The starting design is a 63-residue minibinder that lays two helices against a DUF7083 domain-containing protein from the hookworm Ancylostoma ceylanicum. All structures and outcomes described here come from computation, and none has been measured experimentally.

Target sequence: MTTVSDEQFQQLLVALASTLQGLPKEENQQSTSAADPAKQFDTLAGRIAQFCYDPDADITFEAWYRRHVDIFTSDAKLLDEATRICLLLHKLDAASYEKYVSFILPQTPQRVKFDDAVNMAVQLSIQ

Starting design: QNASAASRAARRAKKRLILINIEVLEKYAEKYAKSGNSEKSKKILAQIKEVIDELIAELKALN

Along the binder's first helix, L17 and I20 rest against the target's H90 and Y97, while the binder's R12 and K27 form salt bridges with target D42 and E98 on either side. The second helix, which carries the positions discussed from 40 onward, runs along target F9, A17 and L20. Each variant is built on the best sequence so far, called the working design, and compared with it.

The first variant changes I to K at position 20, where the isoleucine lies against target H90, A94 and Y97. The edit makes predicted binding far weaker, and the binder can no longer be placed reliably. A flexible, charged side chain is probably a poor substitute for a branched hydrocarbon on this largely nonpolar patch.

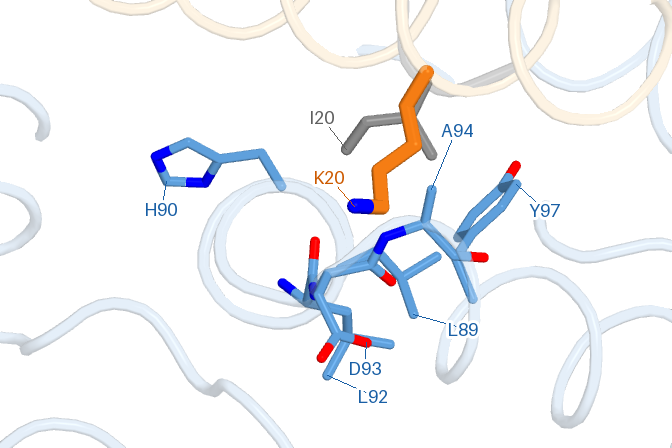
I to K at position 20, overlaid on the earlier pose, with the old side chain gray, the new one orange and target residues including H90, A94 and Y97 blue. Dashes in these pictures mark polar contacts in a single prediction; the text counts only contacts that most of the models share.

Next door, N to D at position 21 replaces an amide that hydrogen bonds to target T19, Y97 and the backbone of L16. On this prediction, the edit would make binding much weaker. No dependable pose emerges. Aspartate adds a charge and cannot donate a hydrogen bond to a backbone carbonyl, which may be costly in this sequence background.

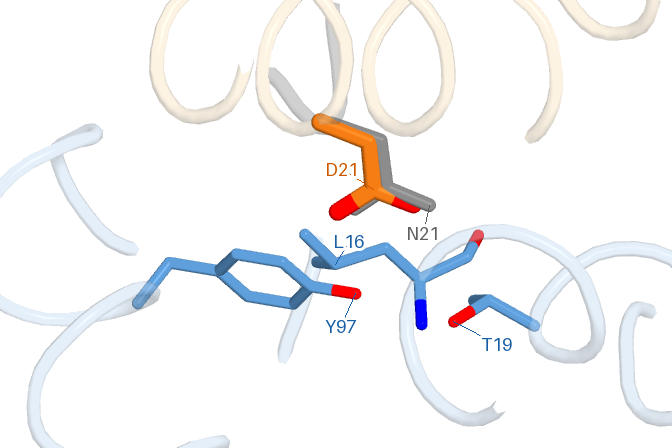
N to D at position 21, overlaid on the earlier pose beside target L16, T19 and Y97.

I to K at position 20 and N to D at position 21 are then combined, altering the contacts around target H90, Y97 and T19 at once. Judged against the working design, the pair confers greatly diminished predicted binding. The placement is again uncertain, with no sign that the adjacent opposite charges compensate for each other.

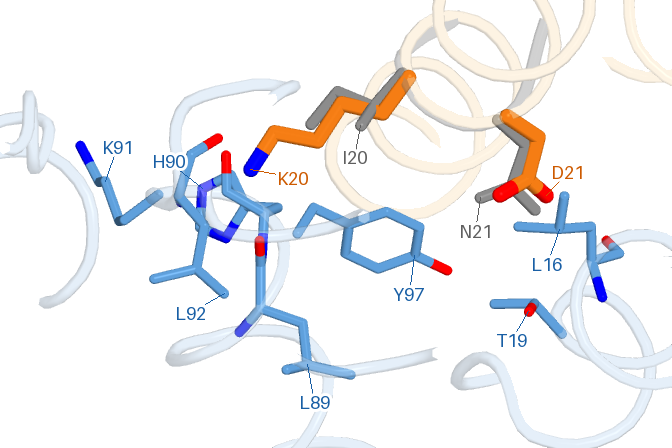
I to K at position 20 and N to D at position 21, overlaid on the earlier pose near target L16, T19, H90 and Y97.

On the second helix, I to R at position 44 replaces a side chain that leans on target F9. After this edit the binder is predicted to bind more tightly, and the variant becomes the working design. R44 still meets F9, and adds a salt bridge to target D6 and hydrogen bonds to the backbone of target V4 and S5. Elsewhere on the binder, Q47 gains contact with F9 and Y28 loses it. Arginine seems suited here because its hydrocarbon stem can cover the ring while its charged tip reaches the polar groups beyond.

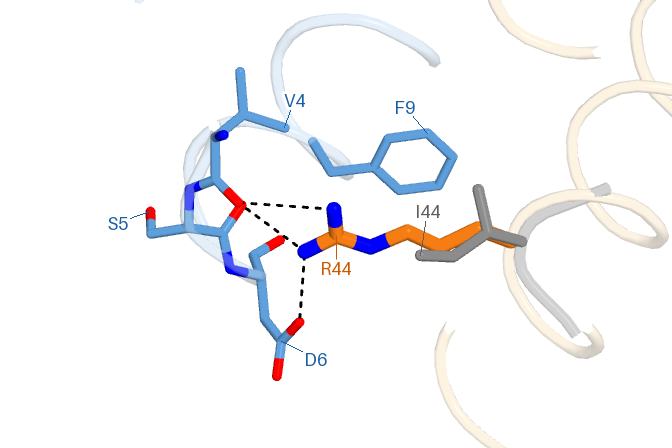
I to R at position 44, with target V4, S5, D6 and F9.

The next variant makes three first-helix edits: A to Y at position 6, A to G at position 9 and N to D at position 21. In the working design, A6 touches target A38, A9 touches target D42, and N21 meets target L16, T19 and Y97. As a result of these edits, predicted affinity increases, and all three are carried forward.

Y6 reaches target F41 and L79, G9 only grazes target F41 and D42, and D21 keeps the hydrogen bonds to T19 and Y97. The binder's L17 also gains contact with target C86. Added aromatic packing is a plausible contributor, but no single edit can be credited. The aspartate that was so damaging alone is accommodated here, so its effect appears to depend on the surrounding sequence.

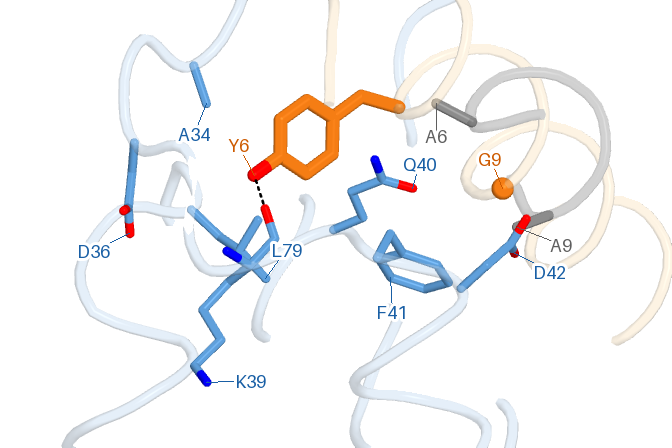
A to Y at position 6 and A to G at position 9, with target residues including F41, D42 and L79.

Also on the first helix, R to S at position 16 comes with I to W at position 20 and L to T at position 25. The arginine rests on target H90, the isoleucine on target H90, A94 and Y97, and the leucine on target L16. Together the edits make modelled binding far weaker, leaving no trustworthy pose. Tryptophan may be too bulky for its site, or threonine too small and polar to cover L16, but these effects cannot be separated.

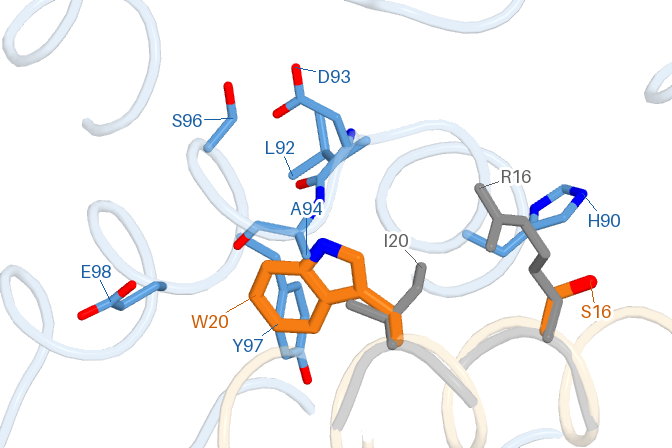
I to W at position 20 and R to S at position 16, overlaid on the earlier pose near target H90, A94 and Y97.

L to I at position 17 moves the branch point of a side chain seated against target C86, L89 and H90. On this prediction, the edit would leave binding about the same, so leucine stays. I17 keeps those partners and adds target T19 and Y97. The binder's K27 pairs with target E98, while its Y6 loses target L79. The site seems to accept either aliphatic shape, and extra contacts need not bring a net gain.

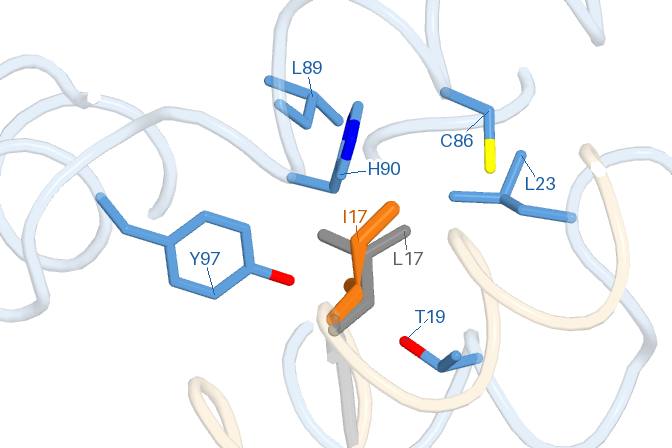
L to I at position 17, with target T19, C86, L89, H90 and Y97.

On the second helix, Q to E at position 47 is paired with E to L at position 58. Q47 lies against target F9 and L13 and hydrogen bonds to target Q10, while E58 touches target L20. Relative to the working design, the pair confers diminished predicted binding and is dropped. E47 keeps F9 and Q10 but loses L13, L58 still meets L20, and the binder's Y6 parts from target L79. A charge beside nonpolar target residues may be the cost, although neither edit is tested alone.

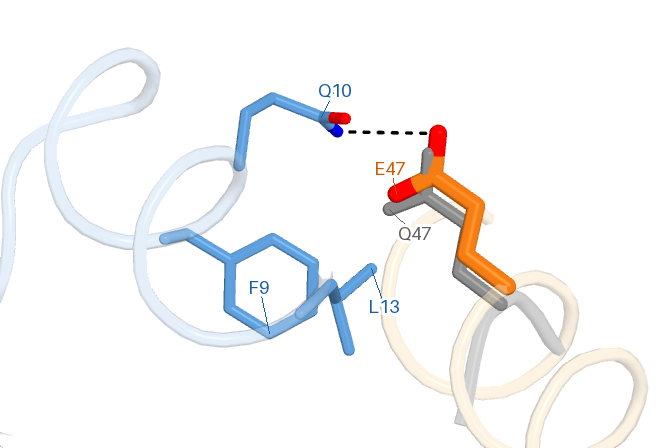
Q to E at position 47, with target F9, Q10 and L13.

R to S at position 16 returns, now with V to I at position 24 on the same helix. The arginine touches target H90, and the valine sits among target L16, A94 and E98. After these edits the binder is expected to bind tighter, and both enter the working design. S16 keeps the H90 contact, while I24 retains the valine's partners and also reaches target Y97. The extra carbon plausibly fills space beside that ring, though the serine may contribute as well.

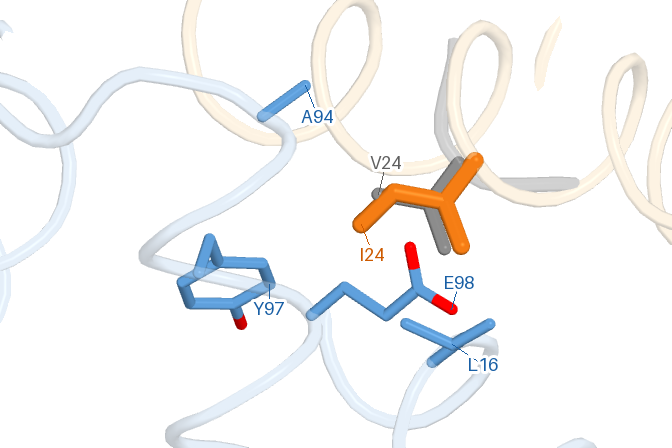
V to I at position 24, with target L16, A94, Y97 and E98.

Another variant edits both helices, with K to Q at position 31 and L to I at position 55. K31 only brushes target M1, whereas L55 rests on target L20. With these edits, computed affinity decreases sharply. The binder adopts a different pose, in which Q31 has no consistent partner and I55 just reaches target T108 and P109. Isoleucine branches closer to the backbone than leucine and may fit less well against L20, but this pair alone cannot assign the cause.

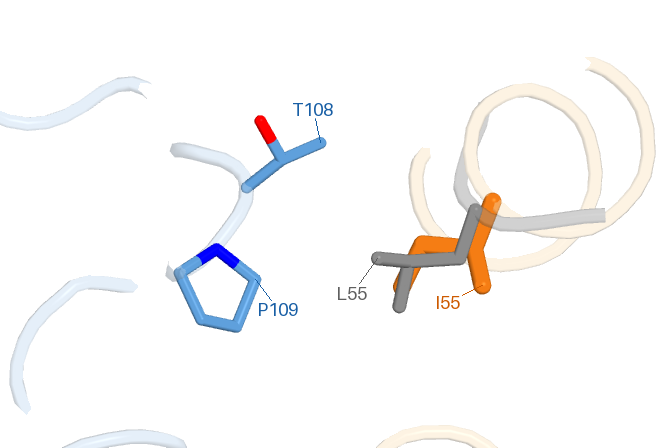
L to I at position 55, with the earlier binder overlaid on the new pose near target T108 and P109.

K to Q at position 31 is then made alone, removing the charge that brushes target M1. The edit makes essentially no difference to predicted binding and is not kept. Q31 lightly touches target M1 and T2, and small contact changes elsewhere bring no net benefit. This points to the edit at position 55, alone or in combination, as the source of the preceding loss.

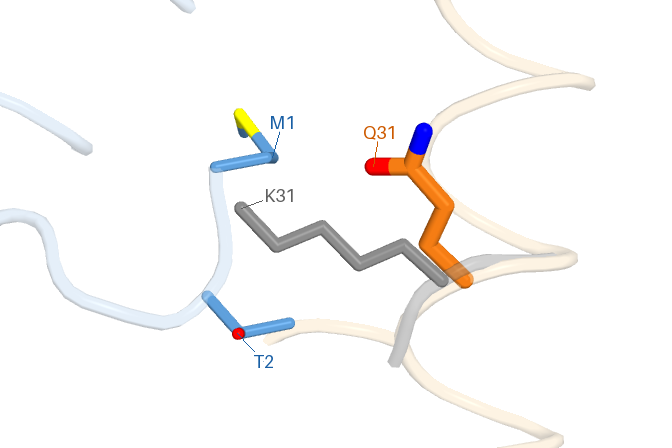
K to Q at position 31, with target M1 and T2.

I to K at position 20 next appears with K to R at position 27 and E to S at position 58. Beforehand, I20 covers target H90, A94 and Y97, K27 pairs with target E98, and E58 lies on target L20. On this prediction, the edits would make binding far weaker.

The pose shifts, with K20 still against A94 and Y97 but now hydrogen bonding to the backbone of target H90 and L92. R27 preserves the salt bridge, S58 scarcely reaches L20, and the binder's K14 and S16 lose their packing against target T19 and H90, respectively. Given its effect alone, the lysine at position 20 is the likeliest cause, and its new hydrogen bonds do not appear to compensate.

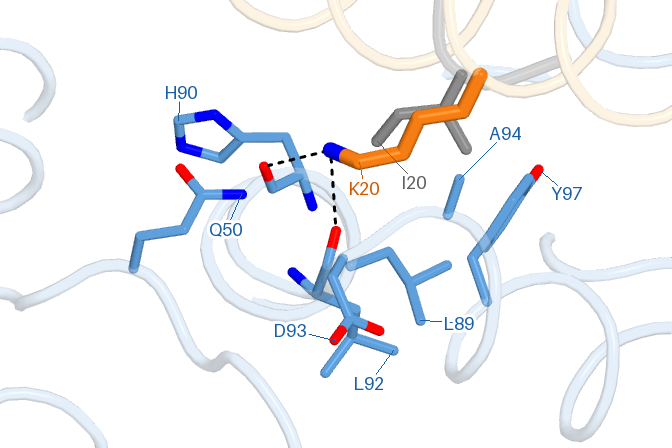
I to K at position 20, with target H90, L92, A94 and Y97.

A to G at position 5 and S to E at position 35, on the first helix, are joined by S to N at position 41 on the second. None of the original residues contacts the target consistently. Judged against the working design, the set confers no real change in predicted binding and is left aside. G5 grazes target A38, E35 and N41 remain without steady partners, and the binder's I20 loses target H90. The edited positions probably lie too far out to matter much.

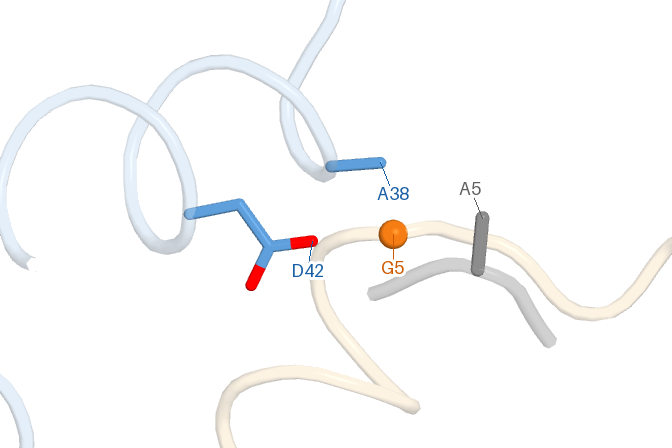
A to G at position 5, with the earlier binder overlaid on the new pose near target A38 and D42.

A further variant combines D to P at position 21, Y to I at position 28 and R to K at position 44. D21 touches target L16 and hydrogen bonds to target T19, Y28 meets target L12 and hydrogen bonds to target E98, and R44 engages target V4, S5, D6 and F9. After these edits the binder is predicted to bind much more loosely, and no reliable pose is found. Any of them could contribute: proline tends to disrupt a helix, isoleucine lacks tyrosine's ring and hydroxyl, and lysine cannot reproduce arginine's spread of hydrogen bonds.

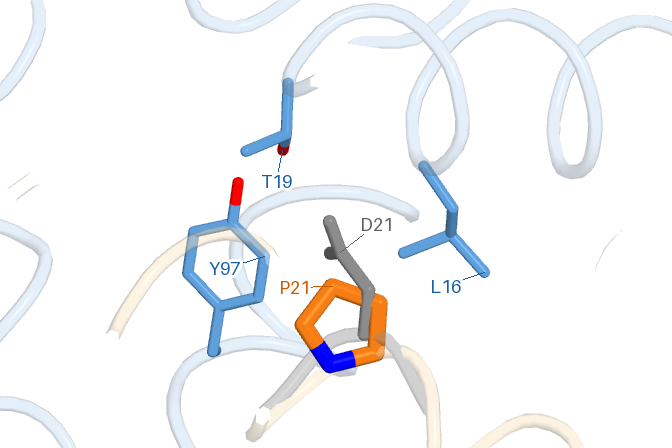
D to P at position 21, overlaid on the earlier pose beside target L16, T19 and Y97.

L to Y at position 25 puts an aromatic ring on the first helix where leucine meets target L16. As a result, predicted affinity decreases greatly. The binder takes a different pose, with Y25 against target V101, L105 and P109 and hydrogen bonded to the backbone of target Q107. The relocation suggests that the original arrangement has too little room for tyrosine.

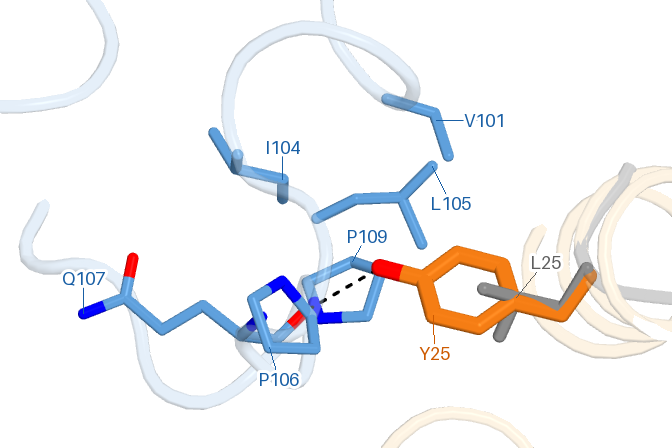
L to Y at position 25, with the earlier binder overlaid on the new pose near target V101, L105, Q107 and P109.

A to E at position 10 lengthens a first-helix residue that has no regular target partner. The edit leaves modelled binding about the same, and alanine is retained. E10 lies against target F41 and T83 and hydrogen bonds to the latter, while the binder's I20 loses target H90. The cost of drawing a carboxylate out of water may offset the new contacts.

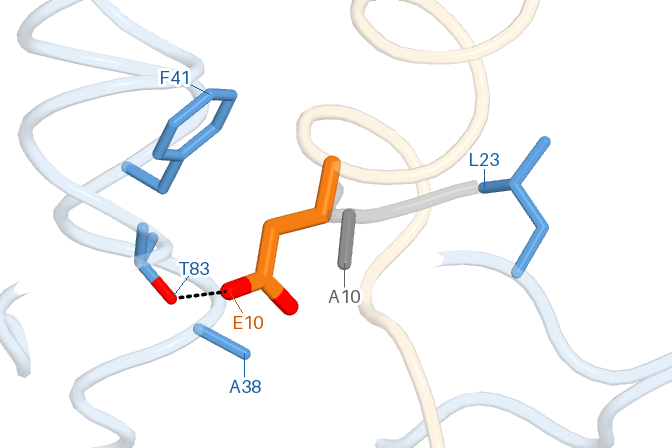
A to E at position 10, with target L23, A38, F41 and T83.

The best design overall carries A to Y at position 6, A to G at position 9, R to S at position 16, N to D at position 21, V to I at position 24 and I to R at position 44. It is predicted to bind far better than the starting design, and its interface is modelled with confidence.

Final design: QNASAYSRGARRAKKSLILIDIEILEKYAEKYAKSGNSEKSKKRLAQIKEVIDELIAELKALN

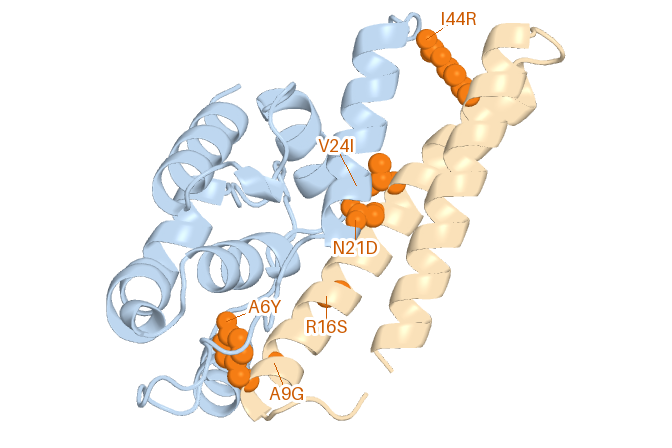
The final complex, with the target pale blue, the binder pale orange and the side chains that differ from the start shown as orange spheres.

Against this target, the predictions favor medium-sized aliphatic side chains along the middle of the binder's first helix: leucine or isoleucine at 17, isoleucine at 20 and 24, and leucine at 25. Together these cover target L16, L89, H90, A94 and Y97. Polar contacts accompany them, from binder R12 to target D42, from K27 and Y28 to target E98, and from position 21 to target T19. On the second helix, the clearest single gain is arginine at 44, which spans target F9, D6 and the nearby backbone. The favored design also keeps glutamine at 47 against target F9, Q10 and L13, and leucine at 55 against target L20. Its Y6, G9, S16, D21 and I24 are supported only as parts of combined edits.

The predictions disfavor lysine at 20 and tyrosine at 25, and they accept aspartate at 21 only in some backgrounds. Less directly, they argue against tryptophan at 20, proline at 21 and isoleucine at 55. The substitutions tried at peripheral positions 5, 10, 31, 35 and 41 offer little, so the models mainly reward a closely fitted nonpolar core with complementary charges at its edges.